Biochemist: The target is ubiquitin-related modifier 1 homolog, from Arthropoda.

Target sequence: MGTPELKIILEFSAGAELLFGNIKRRELALDGNQKWTIANLLKWMHANILTERPELFLQGDTVRPGILVLINDTDWELLGELDYELQPNDNVLFISTLHGG

Starting nanobody, numbered sequentially along the chain: QVQLVESGGGLVQAGGSLRLSCAASGFSSGPKVMAWYRQAPGKEREWVAAILLPDGDIKYADSVKGRFTISRDNAKNTVYLQMNSLKPEDTAVYYCYVYSYSDYWGQGTQVTVSA

Predicted starting complex, target first:
């Protein structure tokens, strides 16, 4: 039967959605046989859904300074940032005005 | 109806201080993020400071750390930006931003810092 899935929700706000095909909310089904951290998620997003100007979203292995990241309404800094391990149905919100405003 | 009303902008000499206010009303749920952004002429709007609710975590852009303080009046849904040690580079229109399942922006207040 099918591969286990890790289902998560990405949300983009303040104009960040313009870098992602103007889609504000995106449900993902990630490979459930793999450990997913925010770091791995950002690499996956870069490869799969970041359709425009990746330098406006990413700097090195993380988001650009000034992009706010909330995981289930909690500042990702309190949860380990890049090292946070995604859980089923996590909501990851990126707030950036790089093109929105 | 959601409304964001900024106030407190003006002209100030370098080294001076200003305090911006943003009164937020009309939200059916409490805000998740309250923040200040600014836009200088010919530049992109940039993030300045934020309060990330419900934990109340506070963040600043590197360019304003130690000079600006964001705060919130819990009783009034009002967010403030205390701007100290102002520099000409801080000249911009300052915008209040609130996220509560949608984006909400104020109309902006001008801050001008003369040399």
């Amino acid at each position: 039967m099918g591969t286990p899935e890790l289902k998560i929700i990405l949300e983009f706000s303040a104009g960040a959605e313009l870098l992602f095909g103007n889609i504000k909310r995106r449900e993902l089904a990630l490979d459930g046989n793999q450990k997913w951290t925010i770091a791995n998620l950002l690499k996956w997003m870069h490869a799969n859904i970041l359709t425009e100007r990746p330098e406006l979203f990413l700097q090195g292995d993380t988001v650009r300074p000034g992009i706010l990241v909330l995981i289930n309404d909690t500042d990702w800094e309190l949860l380990g940032e890049l090292d946070y391990e995604l859980q089923p149905n996590d909501n990851v919100l990126f707030i950036s005005t790089l093109h929105g405003g | 109806q959601v409304q964001l009303v900024e106030s407190g902008g003006g002209l100030v000499q370098a080294g001076g201080s200003l305090r911006l206010s943003c009164a937020a009303s009309g939200f059916s749920s409490g805000p998740k993020v309250m923040a200040w952004y600014r836009q200088a002429p010919g530049k992109e709007r940039e993030w300045v400071a934020a309060i990330l609710l419900p934990d109340g975590d506070i963040k600043y852009a590197d360019s304003v750390k130690g000079r600006f303080t964001i705060s919130r009046d819990n009783a009034k849904n009002t967010v403030y930006l205390q701007m100290n040690s102002l520099k000409p580079e801080d000249t911009a229109v300052y915008y209040c931003y609130v996220y509560s399942y949608s984006d909400y922006w104020g109309q902006g207040t001008q801050v001008t810092v003369s040399a």

Structural biologist: All structures and binding outcomes here are computed, not measured.

Biochemist: The first trial is Y99S, in the binder's CDR3. What does it do?

Structural biologist: Y99 rests against target S13, L93 and I95. With serine, predicted binding is much weaker, and no reliable pose emerges. Serine is probably too small to cover that largely hydrophobic strand surface.

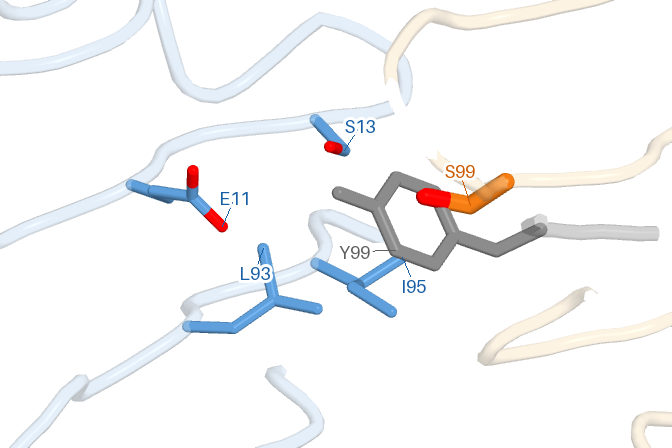
Y99S beside target S13, L93 and I95, with the old side chain gray, the new one orange and target residues blue. Dashes in these pictures mark polar contacts in a single prediction; the text goes by what most predictions agree on, which may be fewer bonds.

Biochemist: What about D57T in CDR2 with Y97I in CDR3?

Structural biologist: D57 touches target D75, its charge close to both D75 and E77. Y97 hydrogen-bonds to target S13 and contacts A14 and I95. The pair ranks far lower and cannot be docked with confidence. Losing the tyrosine's ring and hydroxyl seems likelier to hurt than removing a repulsive charge, but this trial cannot separate them.

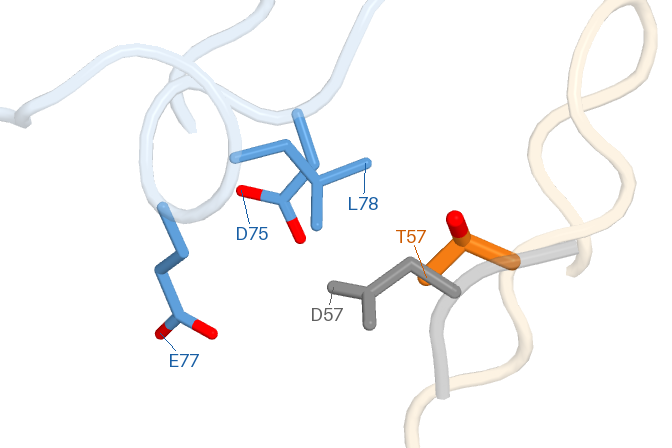
D57T with target D75, E77 and L78.

Biochemist: And Y99H?

Structural biologist: Histidine replaces the ring lying on target S13, L93 and I95, and is predicted to bind worse. It keeps L93 and hydrogen-bonds to S13, but misses I95, while binder Y97 loses its own bond to S13. A smaller, more polar ring seems only a partial stand-in.

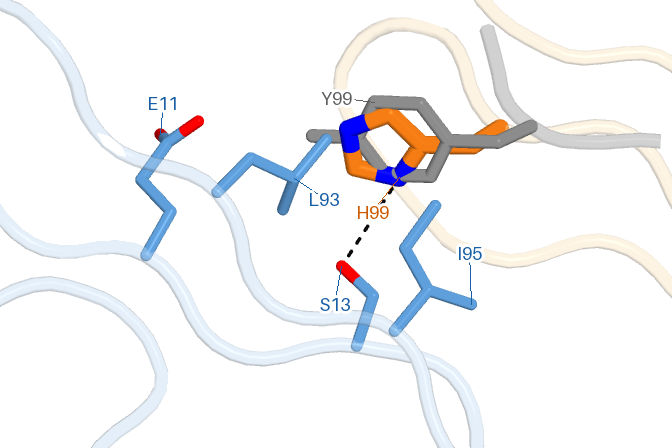
Y99H with target S13, L93 and I95.

Biochemist: What happens with D103G, also in CDR3?

Structural biologist: D103 hydrogen-bonds to target S13 and the backbone of A14, though it lies near the acidic E17. The variant ranks much lower. Glycine only grazes S13, so the lost bonds, and perhaps a looser loop, may explain it.

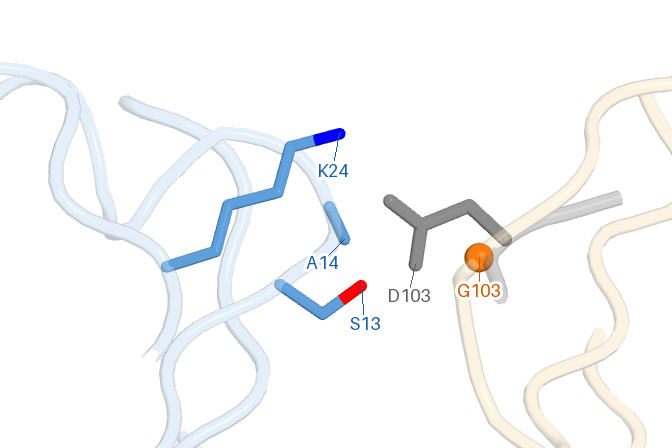
D103G with target S13, A14 and K24.

Biochemist: How does L52I fare in CDR2?

Structural biologist: L52 sits against target L70 and D75. Isoleucine is predicted to bind better, and this becomes the parent sequence. Its partners are unchanged, but binder D55 gains a hydrogen bond to the backbone of target D75, and binder K59 now packs against D75. The branched side chain may settle the loop more snugly.

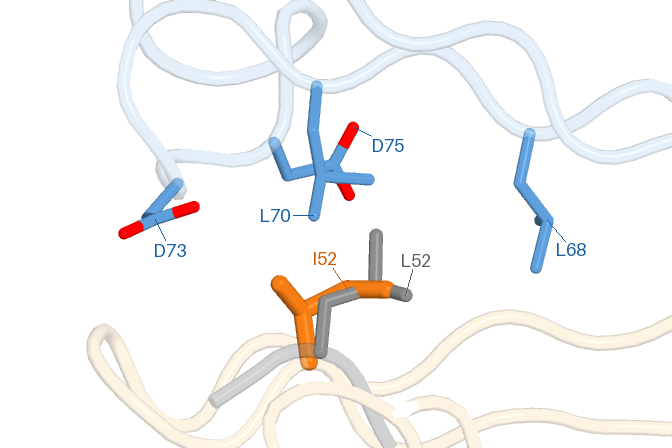
L52I with target L68, L70, D73 and D75.

Biochemist: Next, D103E?

Structural biologist: The aspartate bonds to target S13 and the A14 backbone. With glutamate, predicted binding is far weaker. Both bonds survive, but the charge sits near target E17, and binder R45 and D55 lose hydrogen bonds to target T97 and D75. The extra length may push the binder out of register.

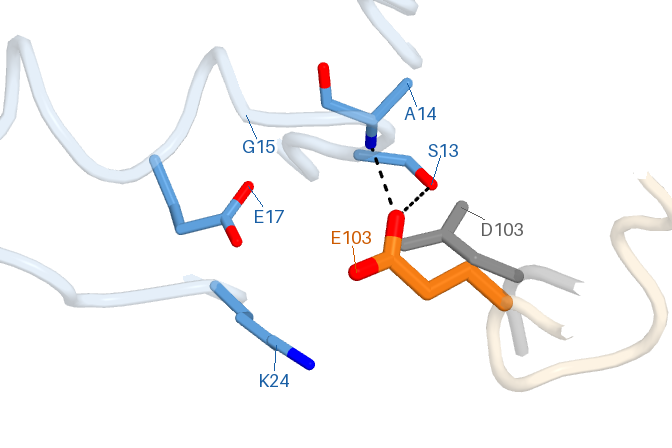
D103E with target S13, A14, E17 and K24.

Biochemist: What does D57T do alone?

Structural biologist: In this parent, D57 touches target D75 and L78, near the charges of D75 and E77. The substitution ranks higher and is carried forward. Threonine still contacts D75, presumably without the repulsion. That points to Y97I as the problem in the earlier pair, although the parent differed.

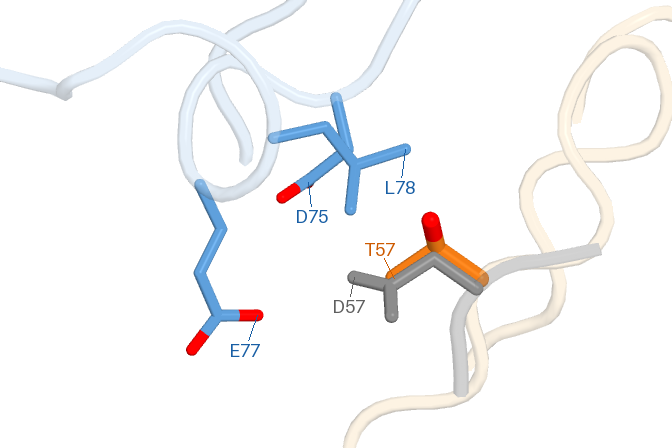
D57T with target D75, E77 and L78.

Biochemist: And P54R with T57S, both in CDR2?

Structural biologist: P54 leans on target D73, and T57 on D75. Predicted binding is stronger, so both enter the parent sequence. Each new residue keeps the same partner. Arginine could suit these acidic surroundings, but no salt bridge appears, and this trial alone cannot assign the credit.

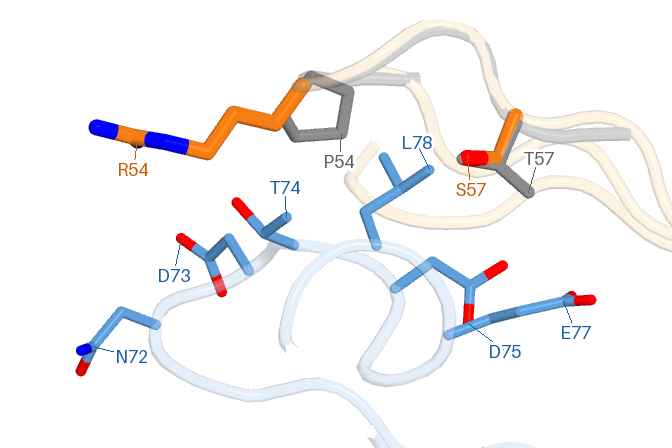
P54R and T57S with target D73, D75, E77 and L78.

Biochemist: How about V33M in CDR1 with K59Y in CDR2?

Structural biologist: V33 contacts target I95. K59 lies along target L68 and D75 and forms salt bridges with D75 and E77. This variant is predicted to bind much worse. Methionine keeps I95, and tyrosine turns the salt bridges into hydrogen bonds, while framework contacts around target T97 rearrange. The lost charge is a plausible cause, though methionine's bulk could contribute.

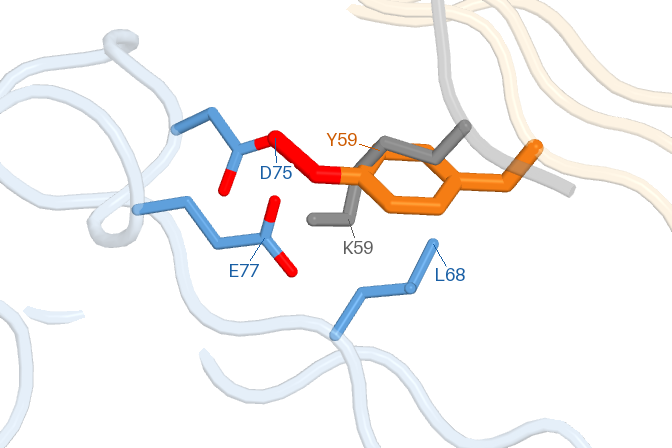
K59Y with target L68, D75 and E77.

Biochemist: What of D55E in CDR2 together with Y99I?

Structural biologist: D55 touches target T74 and L78 and bonds to the D75 backbone, while Y99 now covers target S13 and L93. The combination ranks lower. Glutamate keeps those contacts but brings its charge near D75, and isoleucine reaches only I95. Either repulsion or the missing ring could be responsible.

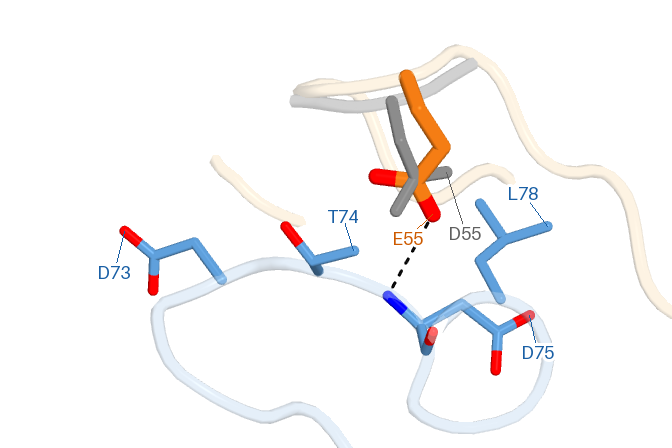
D55E with target T74, D75 and L78.

Biochemist: And K59D?

Structural biologist: The lysine pairs with target D75 and E77 and packs against L68. Reversing its charge makes predicted binding far weaker. Aspartate loses the packing and faces both acids, so attraction probably becomes repulsion.

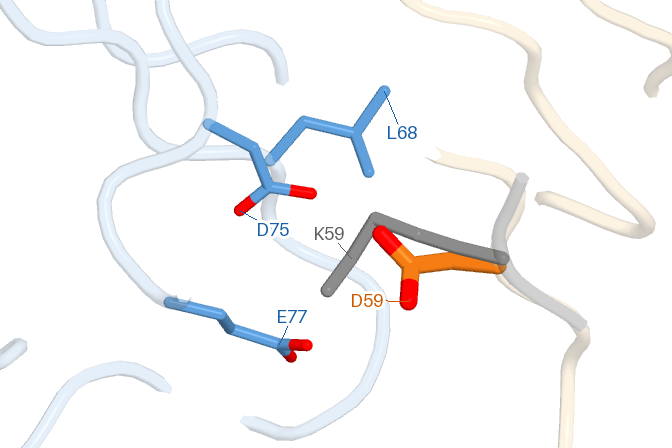
K59D with target L68, D75 and E77.

Biochemist: Suppose D55E comes with Y97I?

Structural biologist: D55 meets target T74, L78 and the D75 backbone, and Y97 meets target S13, A14 and I95. The result ranks far below the parent. Glutamate again keeps its contacts while nearing D75's charge, but isoleucine finds no stable partner. I suspect the missing tyrosine most.

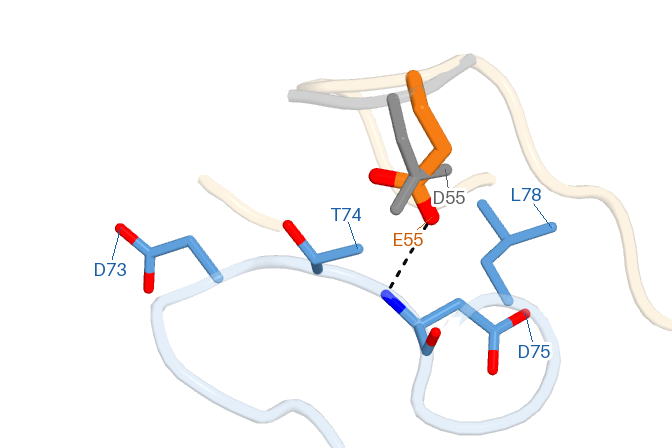
D55E with target T74, D75 and L78.

Biochemist: What about D103F?

Structural biologist: In the current parent, D103 touches target S13 and forms a salt bridge with K24. Phenylalanine is predicted to bind much worse. It contacts both but cannot pair with the lysine's charge. Since glycine and glutamate also fall short, the site seems to need both aspartate's charge and its short reach.

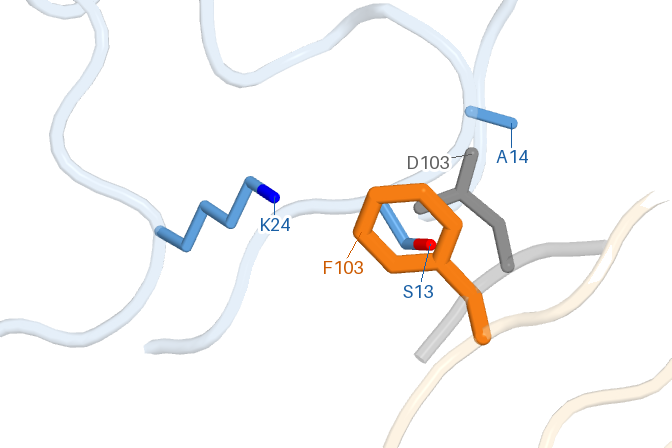
D103F with target S13, A14 and K24.

Biochemist: And K32D in CDR1 with Y97H?

Structural biologist: K32 forms a salt bridge with target D73, while Y97 bonds to target S13 and rests on A14 and I95. Predicted binding is much weaker. Aspartate puts a like charge beside D73, and histidine merely brushes S13 and A14. Both substitutions could contribute.

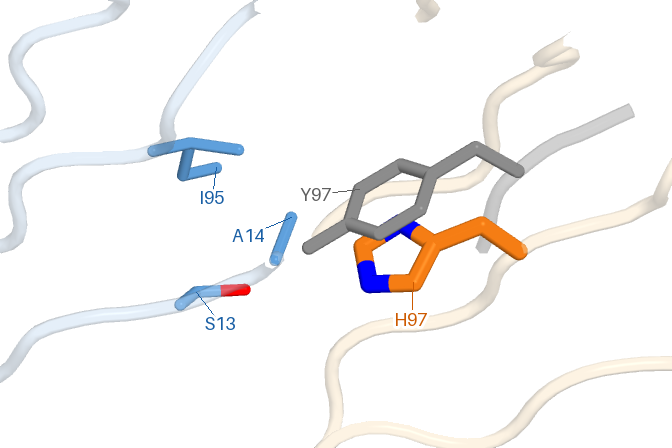
Y97H with target S13, A14 and I95.

Biochemist: How do K59I and Y97M do together?

Structural biologist: K59 engages target L68, D75 and E77, and Y97 engages target S13, A14 and I95. The pair ranks much lower. Both replacements make only glancing contact, and binder Y37 and R45 let go of target T97. Hydrophobicity alone apparently cannot replace the polar interactions, though neither substitution is isolated.

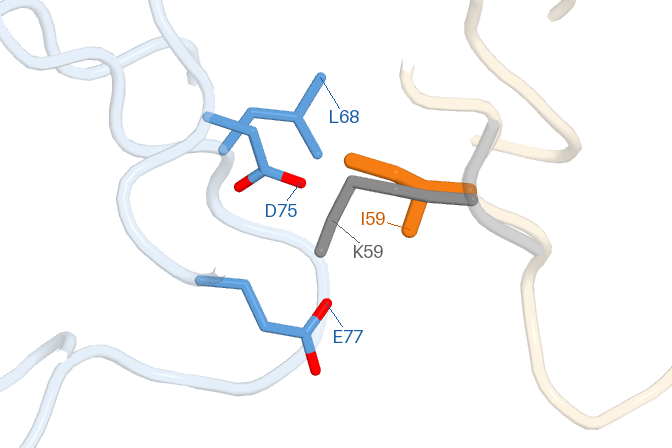
K59I with target L68, D75 and E77.

Biochemist: What if S57T restores the threonine?

Structural biologist: S57 sits against target D75. Predicted binding is about the same, and the parent keeps serine. Threonine makes the same contact, so either small neutral residue seems to serve. This suggests that P54R supplies the gain in the earlier pair.

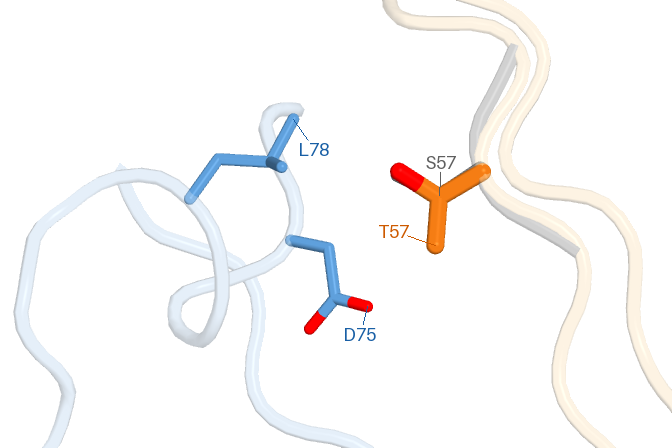
S57T with target D75 and L78.

Biochemist: And D55F?

Structural biologist: D55 contacts target T74 and L78 and bonds to the D75 backbone. The variant ranks about level with the parent, which stays. Phenylalanine keeps the packing but loses that bond, while binder E44 gains one to target H99. The backbone bond appears dispensable, or its loss is offset.

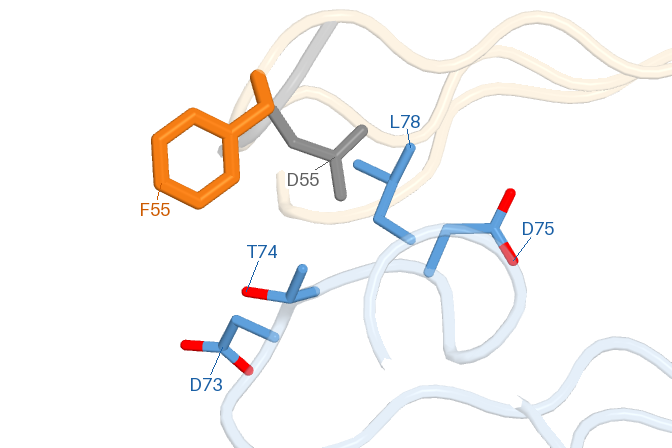
D55F with target T74, D75 and L78.

Biochemist: What does V33L do?

Structural biologist: V33 touches target I95. Leucine leaves predicted binding essentially unchanged and is not kept. It also reaches target L68, but binder A50 loses its contact there, so the two effects may cancel.

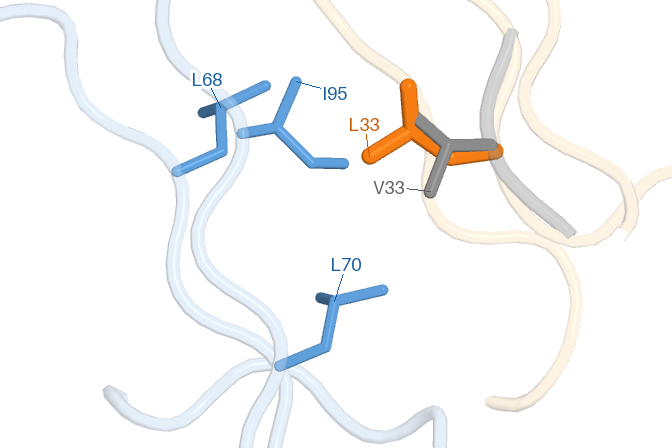
V33L with target L68, L70 and I95.

Biochemist: And Y99I by itself?

Structural biologist: Y99 lies over target S13 and L93. Isoleucine is predicted to bind far worse. It touches only I95, and binder Y37 and R45 slip off target T97. The broad ring probably helps seat the whole binder. The drop exceeds that with D55E alongside, so glutamate may cushion it, though the contacts don't make clear how.

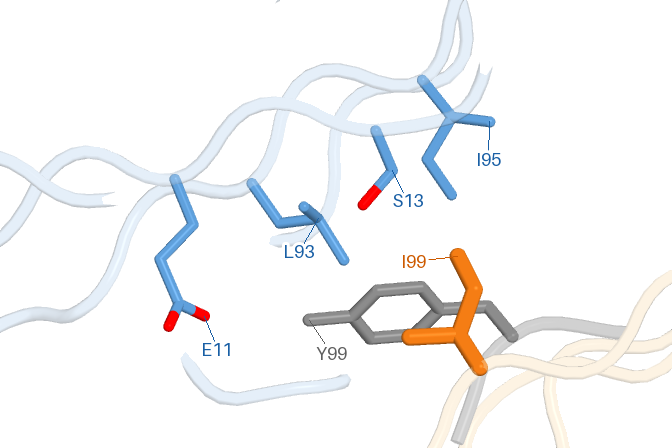
Y99I with target S13, L93 and I95.

Biochemist: Which design is best overall?

Structural biologist: The parent carrying L52I, P54R and D57S, all in CDR2. It is predicted to bind far better than the start, with a confidently modelled interface.

Final sequence: QVQLVESGGGLVQAGGSLRLSCAASGFSSGPKVMAWYRQAPGKEREWVAAIILRDGSIKYADSVKGRFTISRDNAKNTVYLQMNSLKPEDTAVYYCYVYSYSDYWGQGTQVTVSA

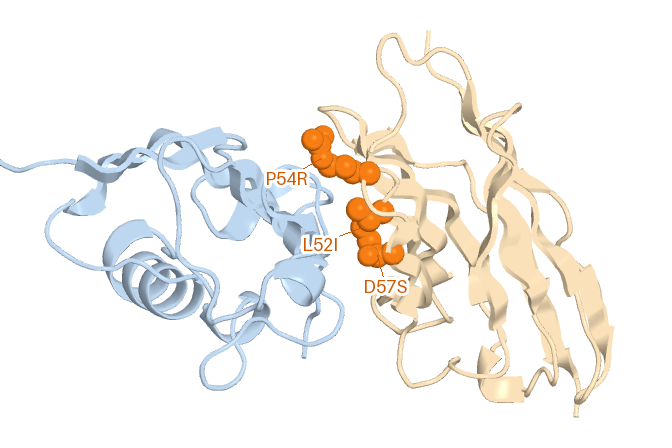
The final complex, with the target pale blue, the binder pale orange and side chains that differ from the start as orange spheres.

Biochemist: So what does this target want from a binder?

Structural biologist: Facing the target's acidic D73, D75 and E77, the predictions favor positive or neutral side chains: lysine at binder position 59, arginine at 54, and serine or threonine at 57. Lysine at 32 also pairs with D73. Isoleucine at 52 suits target L70, while 55 tolerates phenylalanine and 33 tolerates leucine.

Around target S13, A14, L93 and I95, they favor tyrosines at binder positions 99 and 97, although 97 is never changed alone. Aspartate is preferred at 103, near target S13 and K24. The binder's framework completes the interface, with Y37, R45 and W105 at target T97 and W47 at L68.

The predictions argue against acids at binder positions 57 and 59, and probably 32, against smaller replacements for either tyrosine, and against removing, lengthening or neutralizing the side chain of D103.